The starting design was a 63-residue minibinder of three helices, set against a fibronectin type III domain-containing protein from Desulfococcus, mostly along its loops.

Target sequence: MKGSRRWIGLLFTAWVLTAGCGVKAPPVPPSRLPPAAVTDLTGAVAGDVLELTWGIPAVGDDAGEADGFAVYRAKTPVEEAECRDCPLIFHRIAQVSITPSLRQNGRMTFSDPLENGYRYHYKLRSYDVFGAAGDDSNTFTVDY

Starting binder: FPYEEYFRNLSPEMQQRIKDHNERFLERMAVKRARGKMTGEDEYYTRLYRRMYDILEYLLANQ

Computed backbone of the complex, before any changes:
């Protein structure tokens, strides 16, 4: 009987002490409200670069304070862009944090290089400091 | 929710961002209280955000 019960007990105790095996990332603190959606996403092309700009959504009784924005892009060859039933496939290409200086009436910017022959679609999601996300922004579309 | 454990595992930069977020929330609630517009839900979240602020202030002071 040497060691078998003690060895099994030690292994069970080790598993219990590492009961973190079933622990996922801890939940975040609850946000009172998600941030408002961006409604004024726009862009301008300069050479082969798109400069996106938008305003920081207001905080109010119906909307929490944003901490940043996730930038989503869908990219389609122009000759395929007229497919009326084809879903756009958006990818998150960036995350842009709000700096303290920008909180006071600042406009956010993001630059994205463009490839000739494509239709680009952009949208944002606002998120708060706890990761709660708002609704999608308006979509900005450009052919390049 | 285990606020102290959660916040302790964050970077000091992230701790500061959350603390500042909560401070701005509490400032907005103080204005709303002064106008007599506070709701029961506002009071609940004010207590919650103040607790988080106090924990973060403690953690940042003990870096």
């Amino acid at each position: 009987m040497k060691g078998s019960r003690r060895w099994i007990g030690l292994l069970f105790t080790a598993w219990v002490l590492t009961a973190g095996c079933g622990v996922k990332a801890p939940p975040v603190p609850p946000s009172r409200l998600p941030p408002a959606a961006v409604t004024d996403l726009t862009g301008a092309v300069a050479g082969d670069v798109l400069e996106l700009t938008w305003g920081i959504p207001a905080v109010g009784d119906d909307a929490g304070e944003a901490d940043g924005f996730a930038v989503y892009r869908a990219k389609t060859p122009v000759e395929e862009a007229e497919c009326r039933d084809c879903p756009l496939i958006f990818h998150r290409i960036a995350q842009v944090s709000i700096t303290p200086s920008l909180r006071q009436n600042g406009r956010m910017t993001f630059s994205d290089p463009l490839e000739n022959g494509y239709r680009y679609h952009y949208k944002l999601r606002s998120y708060d400091v706890f990761g709660a996300a708002g609704d999608d922004s308006n979509t900005f579309t450009v052919d390049y | 929710f285990p606020y102290e454990e959660y916040f302790r595992n964050l970077s000091p930069e992230m701790q500061q961002r959350i603390k500042d977020h909560n401070e701005r929330f509490l400032e907005r609630m103080a204005v709303k209280r002064a106008r007599g517009k506070m709701t029961g839900e506002d009071e609940y979240y004010t207590r919650l955000y103040r607790r988080m602020y106090d924990i973060l202030e403690y953690l940042l002071a003990n870096q």

All structures and binding outcomes here were computed rather than measured.

Binder residues F1, Y3, Y6 and F7 gathered around the target's proline-rich stretch at P27, V28 and P29. On helix 2, I18 and H21 covered target V129 and F130, while salt bridges joined R17 to target D67, R24 and R28 to target E65, and K32 to target D61. Helix 3 surrounded target R32 with E41, D42, Y45 and Y49, and laid M52 against target P29 and F130.

The first design, Y6->W/R17->H, seemed to hurt predicted binding. The tryptophan lay on target P26, whereas the tyrosine had covered V28 and P29. Histidine reached target D67 and V129, but replaced the D67 salt bridge with a hydrogen bond and dropped arginine's bond to the target's I98 backbone. Binder Y49 also lost its contacts. Either edit could have been responsible, and the start remained the working design.

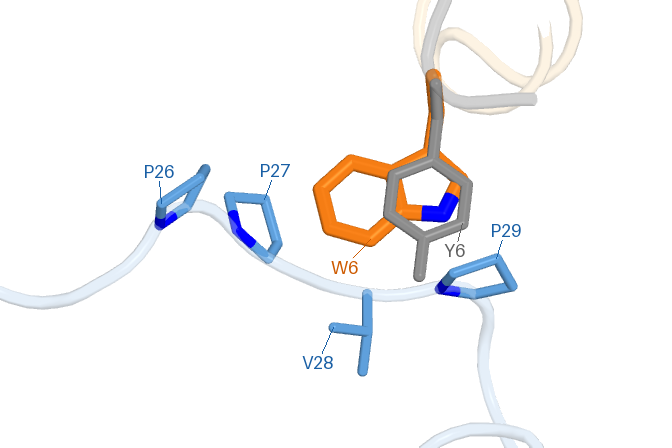
Y6->W beside target P26, P27, V28 and P29, with the old side chain gray, the new one orange and target residues blue. In every panel, a dashed line is a polar contact in that particular model; the description keeps to bonds found in a majority of the models.

Predicted affinity following I18->V/R24->G turned out far lower. The binder no longer had a reliable placement, so new contacts could not be read. I18 had covered target V129 and F130, and R24 had paired with target E65 while lying against R103. Glycine removes that side chain and tends to loosen helices, a plausible cause that this pair did not isolate.

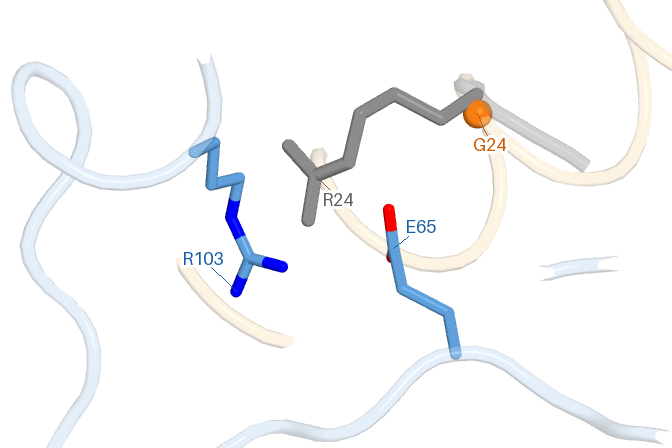
R24->G overlaid on the earlier design's pose, near target E65 and R103.

For Y58->E, the computed call was that binding stayed about flat. Neither side chain at this helix 3 position held a lasting contact with the target, which probably explains why trading a ring for an acid mattered little. The edit was not kept.

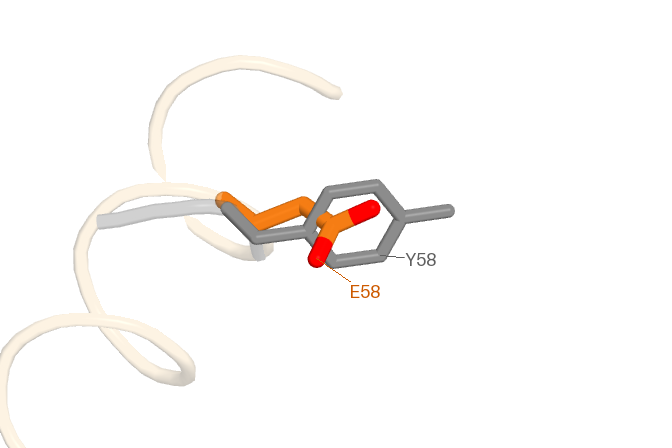
Y58->E, with no target residue near enough to draw.

I18->M/H21->F seemed to leave predicted affinity intact. Methionine covered target V129 and F130 as isoleucine had. Phenylalanine gave up histidine's hydrogen bond to target E65 and rested against E65, D128, V129 and F130. Broader packing may have offset the lost bond, but the working design stayed unchanged.

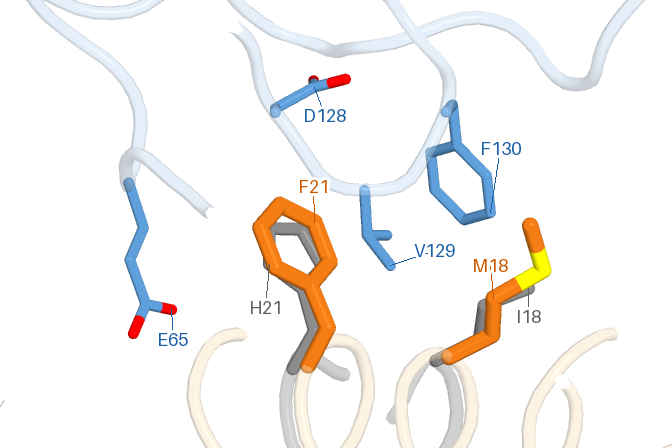
I18->M/H21->F with target E65, D128, V129 and F130.

The sequence containing E41->K/Y49->F was predicted to bind about as tightly as the working design. Lysine forfeited the salt bridge to target R32. Phenylalanine stayed on target F130 but lacked the hydroxyl that had bonded to R32's backbone, and binder M52 slipped off target P29. Neither polar contact appeared essential, and the pair was set aside.

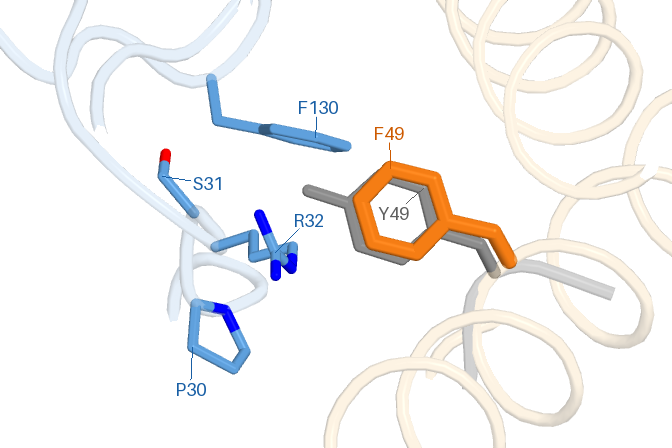
Y49->F with target P30, S31, R32 and F130.

The R28->K edit seemed to hurt badly in the prediction, leaving no dependable pose. On helix 2, arginine had lain against target V59 and formed a salt bridge with E65. Lysine keeps the positive charge, so the site probably depended on arginine's longer reach or its flat tip, which can donate several hydrogen bonds.

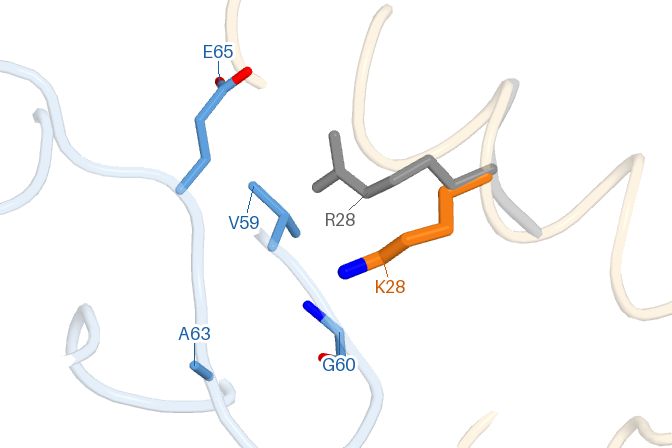
R28->K overlaid on the earlier design's pose, near target V59, G60, A63 and E65.

Modelled affinity following Y49->W turned out lower. Tryptophan still touched target F130 but lost the bond to R32's backbone, and binder H21 came away from F130. Since the phenylalanine design had shed that same bond without apparent cost, the larger ring's bulk was the likelier problem.

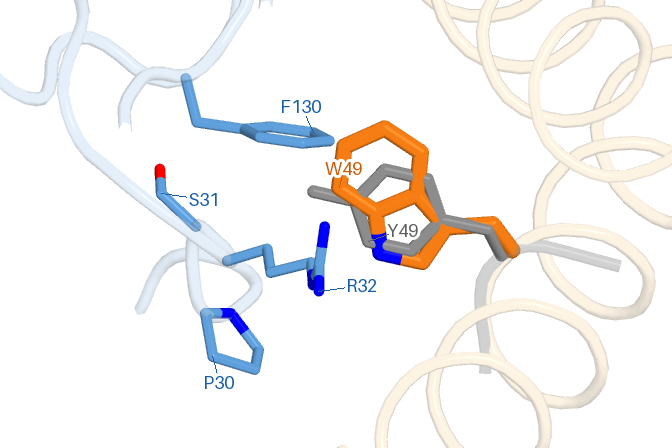
Y49->W with target P30, S31, R32 and F130.

The call for F1->D was that predicted binding went up. Phenylalanine at the binder's N-terminus had rested on target P27, V28 and P29, whereas aspartate made no persistent contact. Binder Y3, however, now reached target P30. Removing the terminal ring may have let helix 1 settle better along the prolines. This became the working design.

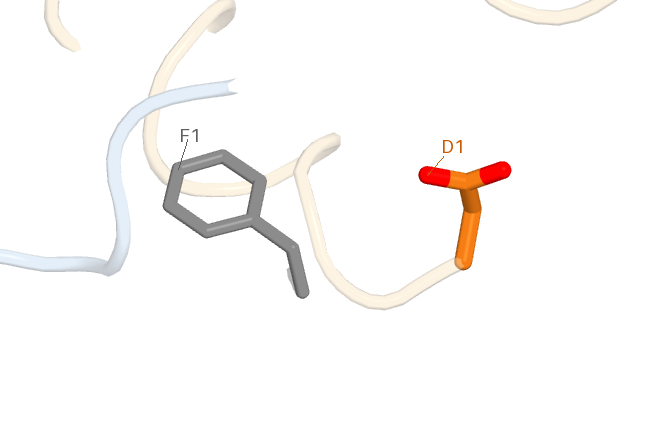
F1->D with the old binder overlaid on the new pose and no target residue near enough to draw.

F7->L/I18->V seemed to enhance predicted affinity. Leucine on helix 1 gave up phenylalanine's contact with target P29, while valine kept isoleucine's hold on target V129 and F130. Binder H21 switched from hydrogen bonding with target E65 to lying against it. These contacts did not clearly explain the gain, and neither edit could be credited alone. Both joined D1 in the working design. Valine's acceptance here also pointed toward R24->G as the cause of the earlier collapse.

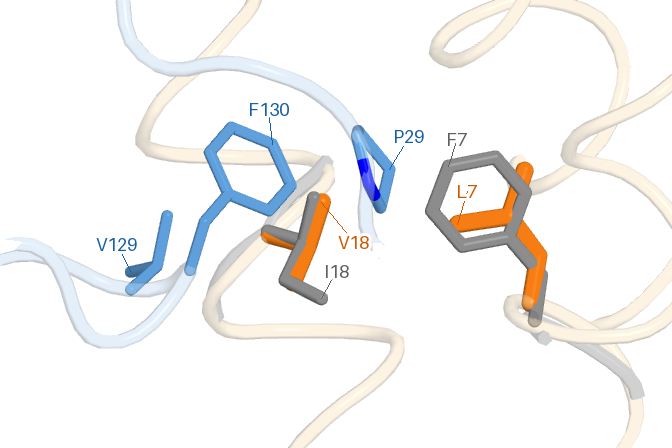
F7->L/I18->V with target P29, V129 and F130.

The sequence containing E41->K alone bound with roughly unchanged tightness in the model. By now the helix 3 glutamate only grazed target R32, so there was little attraction to lose. Lysine lay against R32 despite their like charges, and was not adopted.

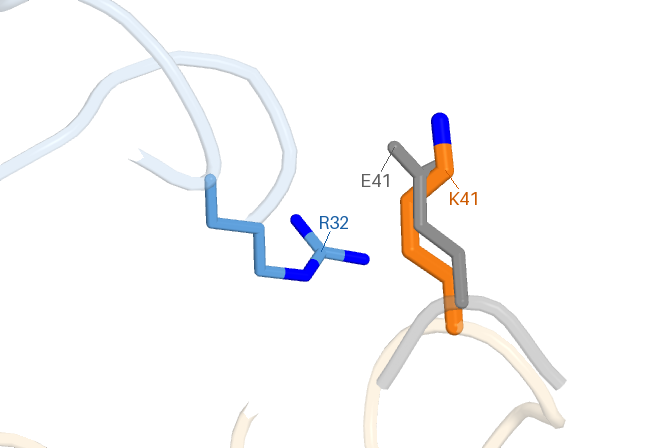
E41->K beside target R32.

The E5->M/V18->A edits seemed to do little to predicted binding. Methionine on helix 1 touched target P26 as glutamate had, and even alanine still reached target V129 and F130, suggesting that position 18 needed little bulk. Binder H21 returned to hydrogen bonding with target E65, while binder Y49 lost its bond to the target's R32 backbone. Neither edit was carried forward.

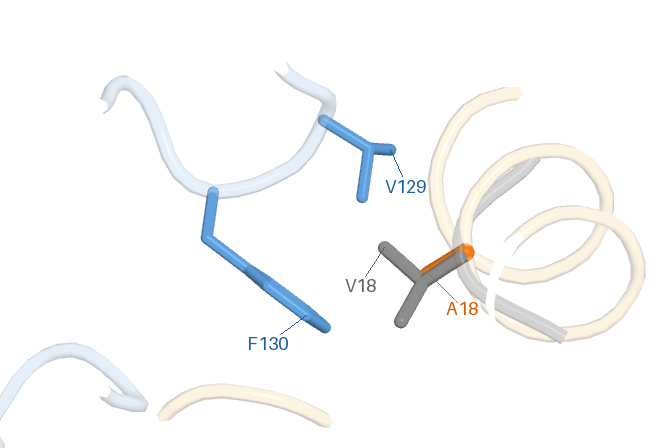
V18->A with target V129 and F130.

Computed affinity following Y3->R turned out far lower, and the binder could not be placed with confidence. In the working design, this helix 1 tyrosine spanned target P27, V28, P29 and P30. Aromatic faces stack well on proline rings, and a flexible, charged arginine was probably a poor substitute on so nonpolar a surface.

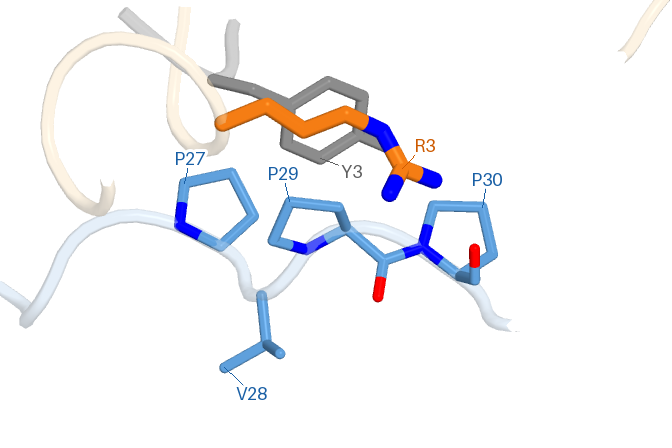
Y3->R overlaid on the earlier design's pose, along target P27, V28, P29 and P30.

For R28->K/M52->S, the prediction was that binding fell sharply. No trustworthy pose emerged. The edits replaced both the arginine that met target V59 and E65 and the methionine that bridged target P29 and F130. A small, polar serine would be expected to fill that space poorly, but R28->K had already caused a similar collapse alone, so serine's share was unknown.

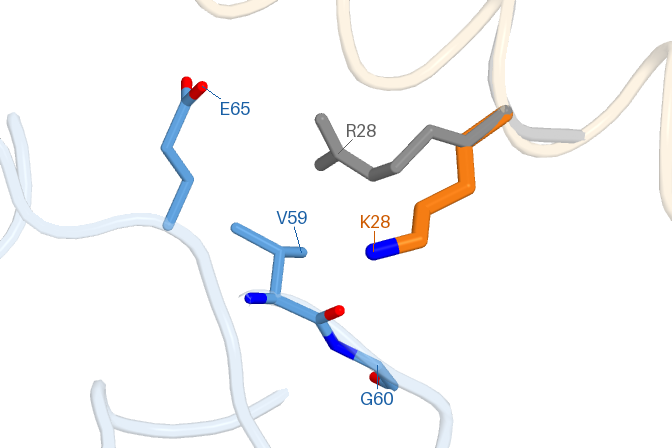
R28->K overlaid on the earlier design's pose, near target V59, G60 and E65.

E41->Y seemed to leave modelled affinity intact. Tyrosine leaned on target R32, which glutamate had hardly reached, but the added contact brought no clear benefit and was not kept. An acid, a base and an aromatic ring had all fared alike here.

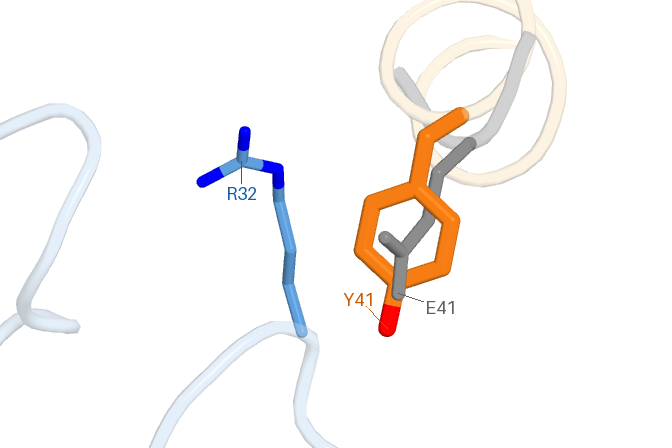
E41->Y beside target R32.

The sequence containing R17->K/Y49->N was predicted to bind far more loosely. Lysine kept the salt bridge to target D67 but lost arginine's bonds to the backbone of D67 and I98. Asparagine held no stable contact, where tyrosine had covered target F130 and bonded to the backbone of P30 and R32. Binder Y3, E5 and Y6 each lost a proline contact too, and gains at binder H21 and E41 did not compensate. Either edit, or both, could have driven the loss.

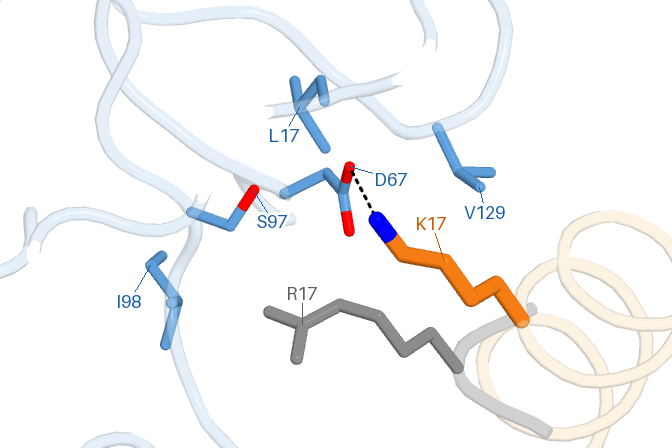
R17->K with target L17, D67, S97, I98 and V129.

The E5->D edit seemed to make little difference to predicted binding. The shorter acid still touched target P26, although binder Y6 no longer did. As with methionine, this suggested a contact with little preference for side chain. The working design stood.

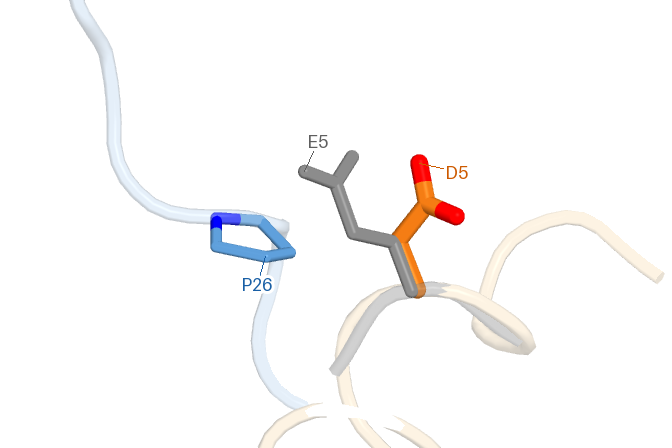
E5->D beside target P26.

The best design overall carried F1->D/F7->L/I18->V, and was predicted to bind far better than the start, with a confidently modelled interface.

Final binder: DPYEEYLRNLSPEMQQRVKDHNERFLERMAVKRARGKMTGEDEYYTRLYRRMYDILEYLLANQ

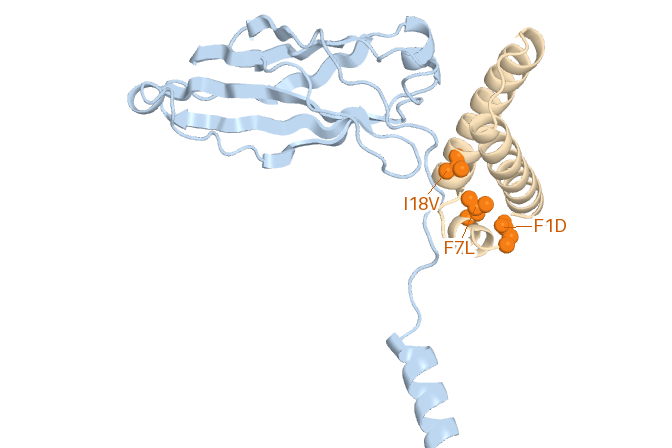
The whole final complex, with the target pale blue, the binder pale orange and the side chains that differ from the start as orange spheres.

For this target, the predictions favored a binder that covered the proline-rich loop and the V129/F130 patch, with charged anchors alongside. The clearest preferences were binder Y3, an aromatic ring along the prolines, and R28, an arginine against target V59 and E65. Paired edits also supported keeping binder R17 for target D67 and the nearby backbone, and R24 for target E65. Binder position 49 suited a tyrosine-sized ring on target F130, and position 18 accepted nonpolar side chains of several sizes. Binder M52 on target P29 and F130, and binder F25, D42 and Y45 around target R32, added to the interface but were never tested alone.

Binder positions 5, 41 and 58 were permissive, and position 1 did better as aspartate than as phenylalanine. The predictions argued against arginine at position 3, tryptophan at 49 and probably glycine at 24, and against assuming that lysine could stand in for an anchoring arginine just because the charge matched.